Interviewer: A tryptophan on one of the target's helices offers its broad ring to a 64-residue minibinder. The target is a DinB family protein from Actinomycetes, possibly a single domain of it.

The target sequence is: MTWTAPAITRTPEISVGDERPMLESWLDYHRQTLLLKCAGLTADQLRTPSVEPSGLTLLGLVRHLAEVEAWWFRENFAGQRVDYPYYTPEHPDADHDVSTADAEADFATYHREVELARAAVAGRSLDETFTEVGPKRRTFNLRWVYLHMIEEYARHNGHADLIRERIDGVTGE

The starting binder is: GMREVLRRWAWSHDAQYIYLHMLQRQATDALAAGDISDESRRAYRAQLVEWEELEAEEIVQQAQ

Structure prediction before any mutation:
């Protein structure tokens, strides 16, 4: 049996509610949308850069967003020392070098990073501030991280829409 | 160099920030361990200086 990316049914964004649940539901909707764009595809299809001249692939986006989850929620906000799953100084674009990647393992890594991100922010106030790890030392709050992550996913889901359509003609948000 | 790698990732500022962070961490860890040649120590210190200069220039936010 050839592994294919799992099917997924998205949980709708809530349109009325408290701020934290709304931000969580919007982020989760976009997390699920990334997985929906992969659903039913083989590992070879997930590794295909179908929109020339871009080298972006669906699997590369899954790998990338796993690292971005760790970057903002775990290292920047929660102050954890993160060992990134793909990046090394010798191979700085390893998240997008998917030619021999194990797609099933990469999906498992993505789900684990999302769980770790949820744990890192559990019970923490949206108003809690932190100083970014980066050199500018800007101050953000957790609310900003949710907004940024929603933006990050929405942008890359737009890339995923076009990549998926070129692979097998499937469209939709 | 660092500029060329940053330009490859102009499509994602987050990827650029992760790259710069990991280079700084690599150099900092190597210097702290102390079991490196004088040549390597000089190279890591130069890497940290370049890192600071690129960040002061805000090169991460530029796209070509």
């Amino acid at each position: 049996m050839t592994w294919t990316a799992p099917a997924i049914t998205r949980t709708p964004e809530i349109s009325v509610g408290d701020e934290r649940p709304m931000l969580e539901s919007w982020l989760d909707y976009h997390r699920q949308t990334l997985l929906l764009k992969c659903a039913g595809l083989t590992a070879d299809q997930l590794r295909t850069p179908s929109v020339e001249p871009s080298g972006l692939t669906l699997l590369g986006l899954v790998r990338h967003l796993a690292e971005v989850e760790a970057w903002w929620f775990r290292e920047n906000f929660a102050g954890q020392r993160v060992d990134y799953p793909y990046y090394t100084p010798e191979h700085p674009d390893a998240d997008h070098d998917v030619s021999t990647a194990d797609a099933e393992a990469d999906f498992a890594t993505y789900h684990r990073e999302v769980e770790l991100a949820r744990a890192a922010v559990a019970g923490r106030s949206l108003d809690e501030t932190f100083t970014e790890v980066g050199p500018k030392r800007r101050t953000f709050n957790l609310r900003w991280v949710y907004l940024h992550m929603i933006e990050e996913y929405a942008r890359h889901n737009g890339h995923a829409d076009l990549i998926r359509e070129r692979i097998d003609g499937v469209t939709g948000e | 160099g660092m500029r060329e790698v940053l330009r490859r990732w102009a499509w994602s500022h987050d990827a650029q920030y992760i790259y710069l962070h990991m280079l700084q961490r690599q150099a900092t860890d190597a210097l702290a361990a102390g079991d490196i040649s004088d040549e390597s120590r000089r190279a890591y210190r130069a890497q940290l200086v370049e890192w600071e200069e690129l960040e002061a220039e805000e090169i991460v936010q530029q796209a070509q």

How do they fit together?

Designer: That tryptophan is target W71, and the binder's second helix lies across it. The binder's first helix meets the target loop at P92 and D93, and its third reaches another loop at P135 and K136. Every structure and binding outcome here is computed rather than measured.

Interviewer: We compare each variant with the running best, for now the starting binder. What does S12V+I18W+H21R do?

Designer: It is predicted to bind far worse, with no reliable placement on the target. Beforehand, binder S12 hydrogen-bonds to target H64, I18 and H21 rest against target W71, and H21 hydrogen-bonds to target E75. Valine removes a hydroxyl and the larger side chains may crowd W71, but no single edit can be blamed.

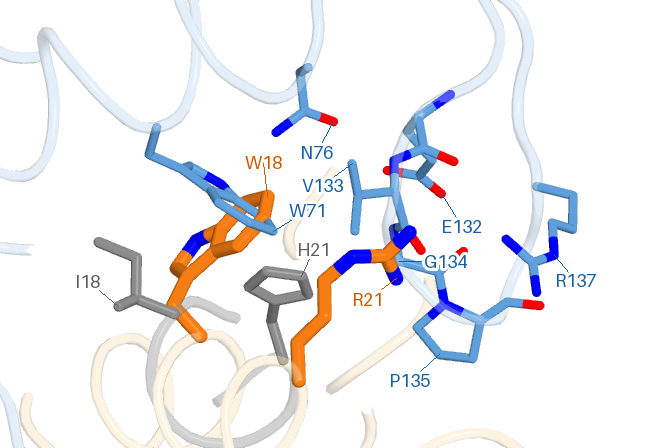
I18W+H21R laid onto the earlier pose, with old side chains gray, new ones orange, and target residues including W71 and V133 blue. Throughout, dashed lines are the polar contacts of just the one model drawn; the text counts only contacts that most of the models share.

Interviewer: What about D14N?

Designer: Predicted binding is far worse. Binder D14, on the second helix, sits against target V68 and hydrogen-bonds to target W72 and H148. Asparagine has a similar shape and would ease any repulsion from target E152, yet no dependable complex emerges. Perhaps the amide's hydrogen-bond donor is unwelcome where an accepting oxygen used to sit.

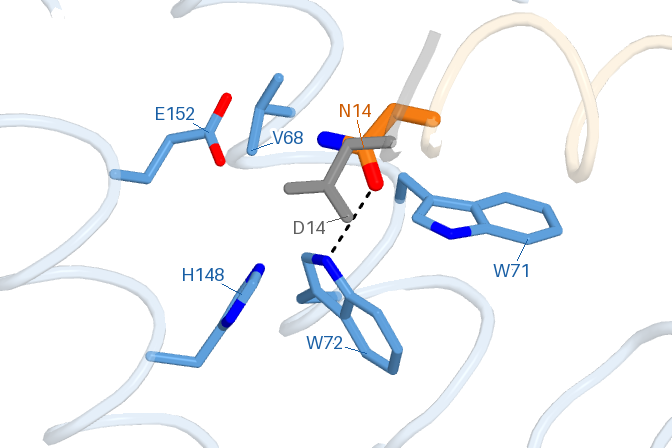
D14N among target V68, W72, H148 and E152.

Interviewer: And S12K+R25A+E55D?

Designer: This variant is also predicted to bind far worse, and its position is unresolved. The edits replace the serine bonded to target H64, remove the arginine that forms salt bridges with target E75 and D83, and shorten the glutamate beside target P135. Their effects cannot be separated.

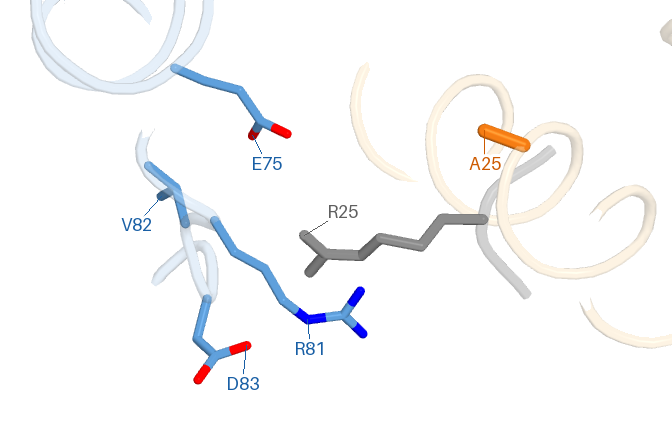
R25A laid onto the earlier pose, near target E75, R81, V82 and D83.

Interviewer: How does W9L fare?

Designer: It is predicted to bind far better and becomes the running best. On the first helix, binder W9 touches target P92 and D93, while leucine keeps only D93. Binder E58 also loses touch with target K136. These contacts don't explain the gain, though a smaller side chain may fit more easily beside the target loop.

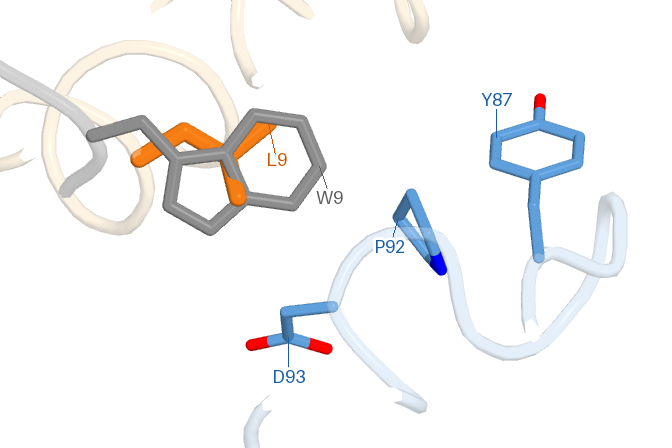
W9L beside target Y87, P92 and D93.

Interviewer: With L9 in place, what comes of W11Q+Q26I+D29K?

Designer: Far worse predicted binding, without a trustworthy bound structure. Binder W11, in the loop after the first helix, nestles against target L56, H64 and H156, a surface glutamine would struggle to cover. Binder Q26 touches target P89, and D29 pairs with target R81, which lysine would repel. The lost ring and reversed charge are both plausible causes, but neither is isolated.

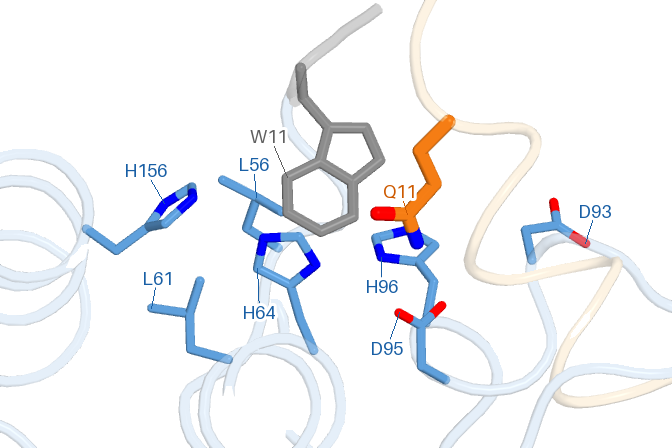
W11Q laid onto the earlier pose, among target L56, H64, H96 and H156.

Interviewer: What happens with I18E?

Designer: The design is predicted to bind far worse. Binder I18 lies against target E67 and W71, and with glutamate there the complex becomes uncertain. The likely trouble is trading a hydrophobic contact with the ring for a negative charge beside an acid.

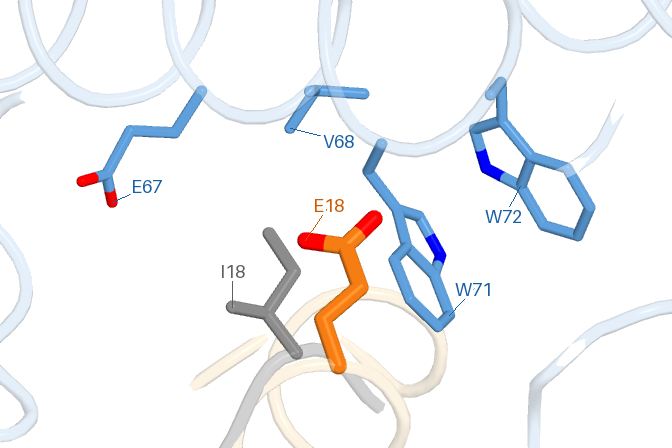
I18E laid onto the earlier pose, near target E67, V68, W71 and W72.

Interviewer: And L9Y?

Designer: Tyrosine is predicted to bind worse, so leucine stays. Both touch target D93. Binder V5 loses target P92, while binder Y17 and I18 gain contacts elsewhere. Together with the tryptophan result, this suggests that position 9 suits a compact aliphatic side chain better than an aromatic ring.

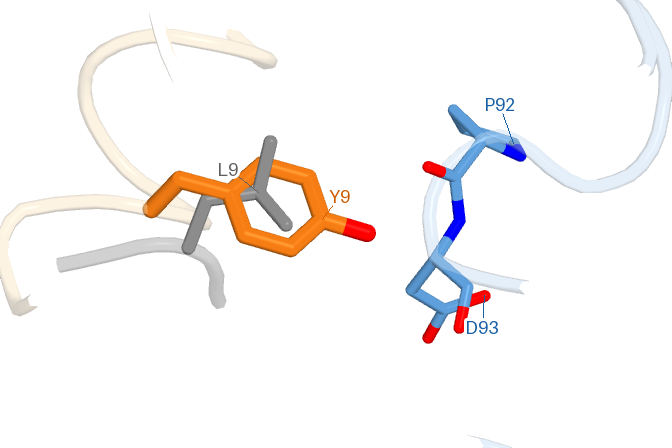
L9Y beside target P92 and D93.

Interviewer: What does D14Y do?

Designer: It is predicted to bind worse. Tyrosine keeps the hydrogen bonds to target W72 and H148 and also reaches target H64 and E152. Meanwhile, binder W11 leaves target L56 and H64 and picks up D93, so the new ring may displace it. Tyrosine costs less than asparagine, which suggests that charge alone doesn't govern this position.

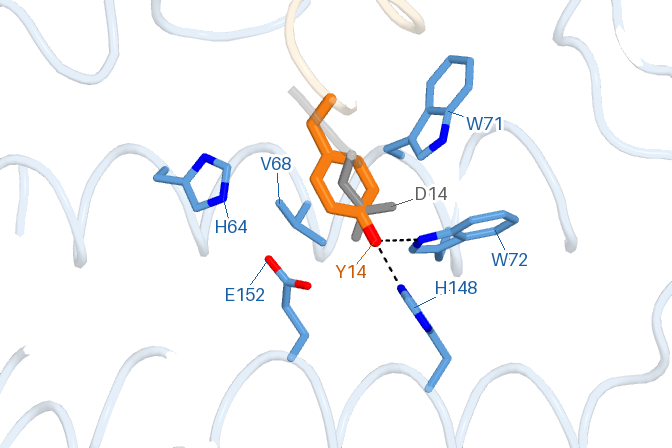
D14Y among target H64, W72, H148 and E152.

Interviewer: How about E55G?

Designer: Predicted binding is better, and the edit joins W9L in the running best. Binder E55, on the third helix, leans on target P135, whereas glycine only grazes P135 and K136. Binder W51 gains a contact with target G134. Glycine usually destabilizes a helix, but removing the side chain may let this one settle against the target loop.

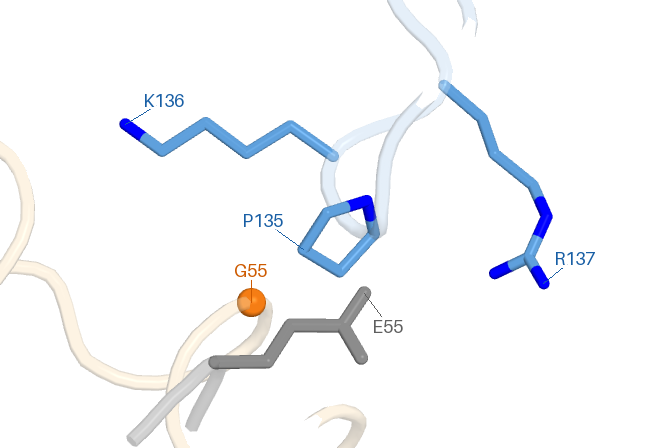
E55G beside target P135, K136 and R137.

Interviewer: What about Y17D+D29E+W51V?

Designer: Together they are predicted to bind better, and all three carry forward. Binder Y17 touches target W71 and W72 and hydrogen-bonds to target R138. Aspartate keeps the W71 contact and forms salt bridges with target K136 and R138, despite the nearby target acid E132. Binder E29 preserves the bridge to target R81, and V51 still touches target P135. Binder L20 and Q24 also meet that loop, while I18 loses target E67 and Q26 loses target P89. The new charge pairing is a plausible reason, but the credit belongs to the set.

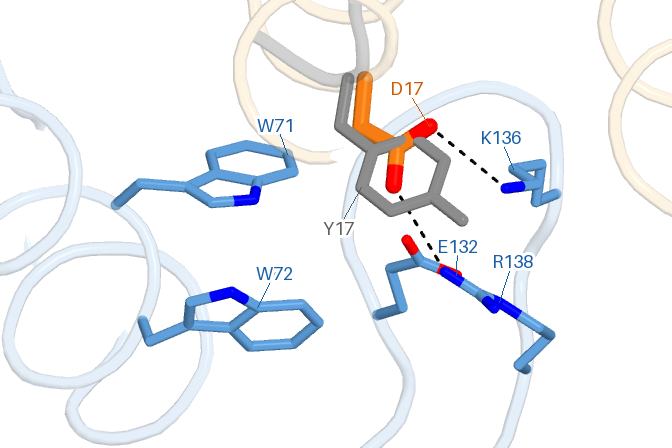
Y17D among target W71, E132, K136 and R138.

Interviewer: From there, what does L20M+R25G+E52K give?

Designer: A design predicted to bind far worse. Binder M20 touches target P135 as leucine does. Glycine gives up R25's salt bridges to target E75 and D83 and its hydrogen bond to the backbone of target V82, and it may loosen the second helix. Lysine at binder position 52 breaks a bridge to target R137. Either lost pairing could matter.

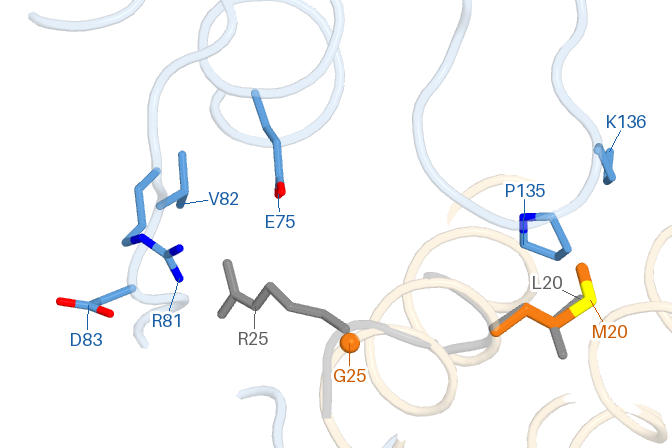
R25G and L20M with target E75, R81, D83 and P135.

Interviewer: And R8K?

Designer: Predicted binding is about the same, so the running best keeps R8. That first-helix arginine forms a salt bridge with target D93, while lysine finds no lasting partner. The hydrogen bond from binder S12 to target H64 disappears too. The bridge apparently contributes little, as is common for charge pairs exposed to water.

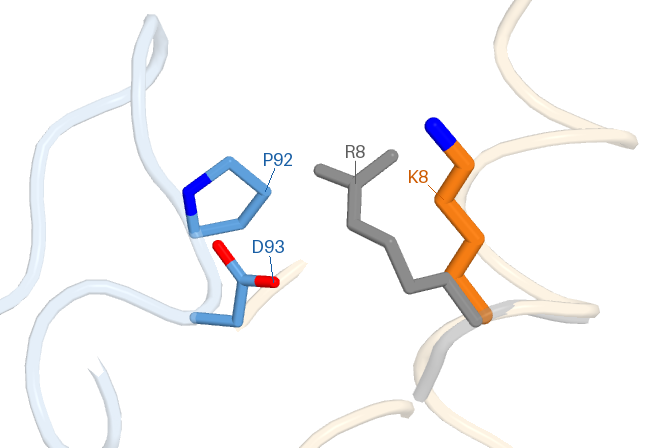
R8K beside target P92 and D93.

Interviewer: What does R25A do alone?

Designer: It is predicted to bind worse. Alanine cannot reach the arginine's target partners, E75, R81, V82 and D83. Binder E29 also loses its bridge to R81, and binder I59 and Q62 let go of target K136. I infer that R25 helps seat the binder beyond its own neighborhood.

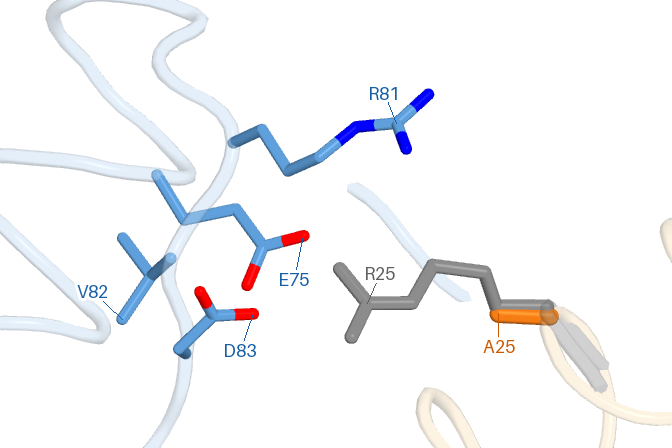
R25A near target E75, R81, V82 and D83.

Interviewer: And L20M alone?

Designer: Predicted binding is essentially unchanged, and L20 stays. Either side chain rests on target P135, where a medium hydrophobic residue seems sufficient. The large loss with L20M+R25G+E52K therefore probably comes from one or both of the other edits.

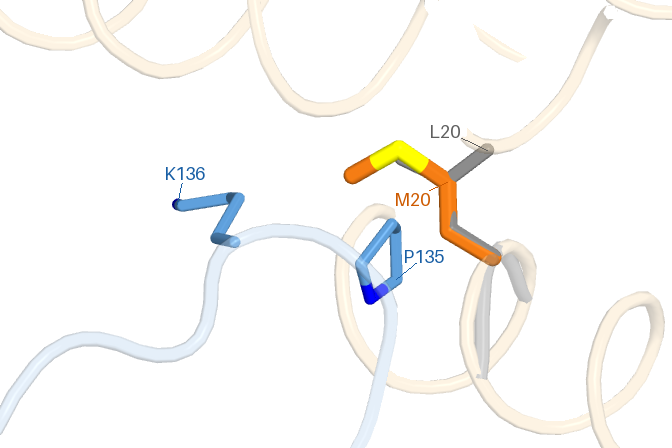
L20M beside target P135 and K136.

Interviewer: How does R25M compare?

Designer: It is predicted to bind worse than the running best. Methionine retains the contact with target R81, but cannot make the salt bridges or the backbone hydrogen bond. Length alone appears to be a poor substitute for arginine's charged tip.

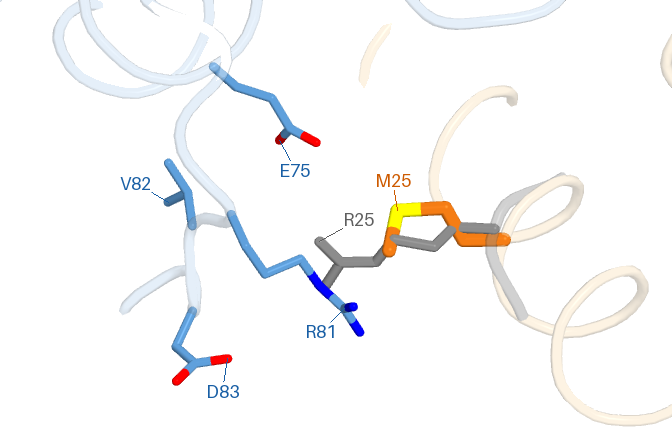
R25M near target E75, R81, V82 and D83.

Interviewer: What about R25V?

Designer: Again, predicted binding is worse. Valine makes no persistent target contact, and binder I59 and Q62 lose target K136, as they do with alanine and methionine. These replacements differ in shape, but all lack arginine's polar network, which is the likeliest shared cause.

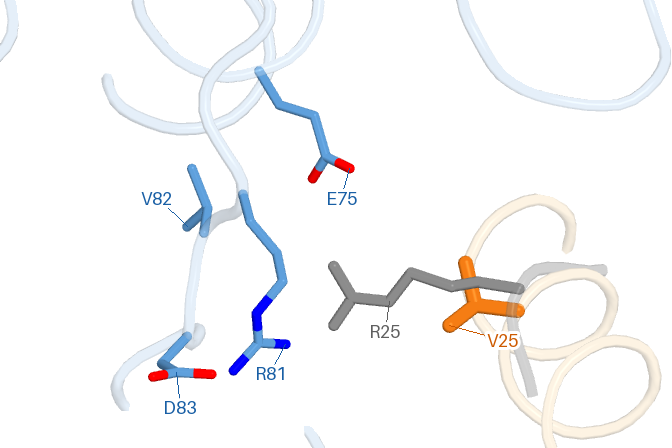
R25V near target E75, R81, V82 and D83.

Interviewer: And S12A?

Designer: That variant is predicted to bind worse. Without its hydroxyl, this binder loop residue cannot hydrogen-bond to target H64 and merely brushes it. However, R8K loses the same bond at no evident cost, so the bond is an incomplete explanation. Serine may also help shape the loop.

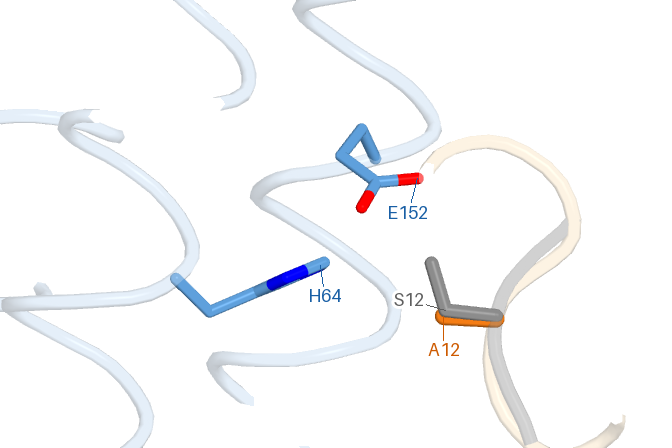
S12A beside target H64 and E152.

Interviewer: Which design is best overall?

Designer: The one carrying W9L+Y17D+D29E+W51V+E55G. It is predicted to bind far better than the start, with a confidently modelled interface.

Its sequence is: GMREVLRRLAWSHDAQDIYLHMLQRQATEALAAGDISDESRRAYRAQLVEVEELGAEEIVQQAQ

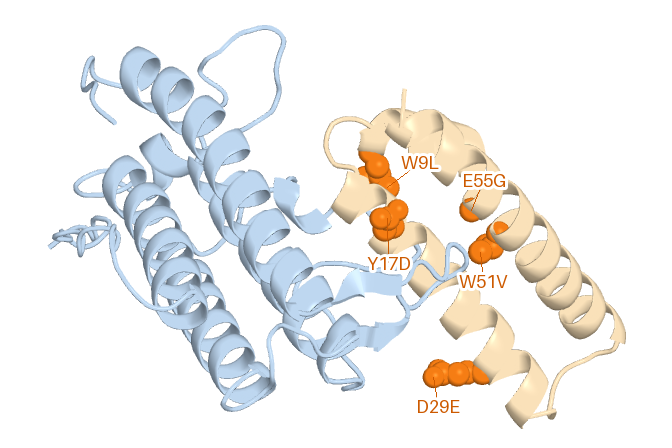
The whole final complex, with the target pale blue, the binder pale orange, and side chains that differ from the start as orange spheres.

Interviewer: So what does this target want from a binder?

Designer: The predictions favor a second helix with aspartate at 14 for target W72 and H148, hydrophobic isoleucine at 18 against target W71, and arginine at 25 for target E75 and D83. They also favor leucine over the aromatics tried at 9, serine at 12, and glycine over glutamate at 55.

An acid at binder position 17, facing target K136 and R138, looks favorable, but its evidence comes from combined edits. The same caution applies to keeping binder W11, H21 and the acids at 29 and 52. There is some freedom at 8, which accepts lysine, and at 20, which accepts methionine.

The predictions argue against asparagine or tyrosine at 14, an acid at 18 beside target E67, and uncharged replacements at 25. They also caution against adding bulk just to make more contact, since smaller side chains do better at 9 and 55, where the binder meets the target's loops.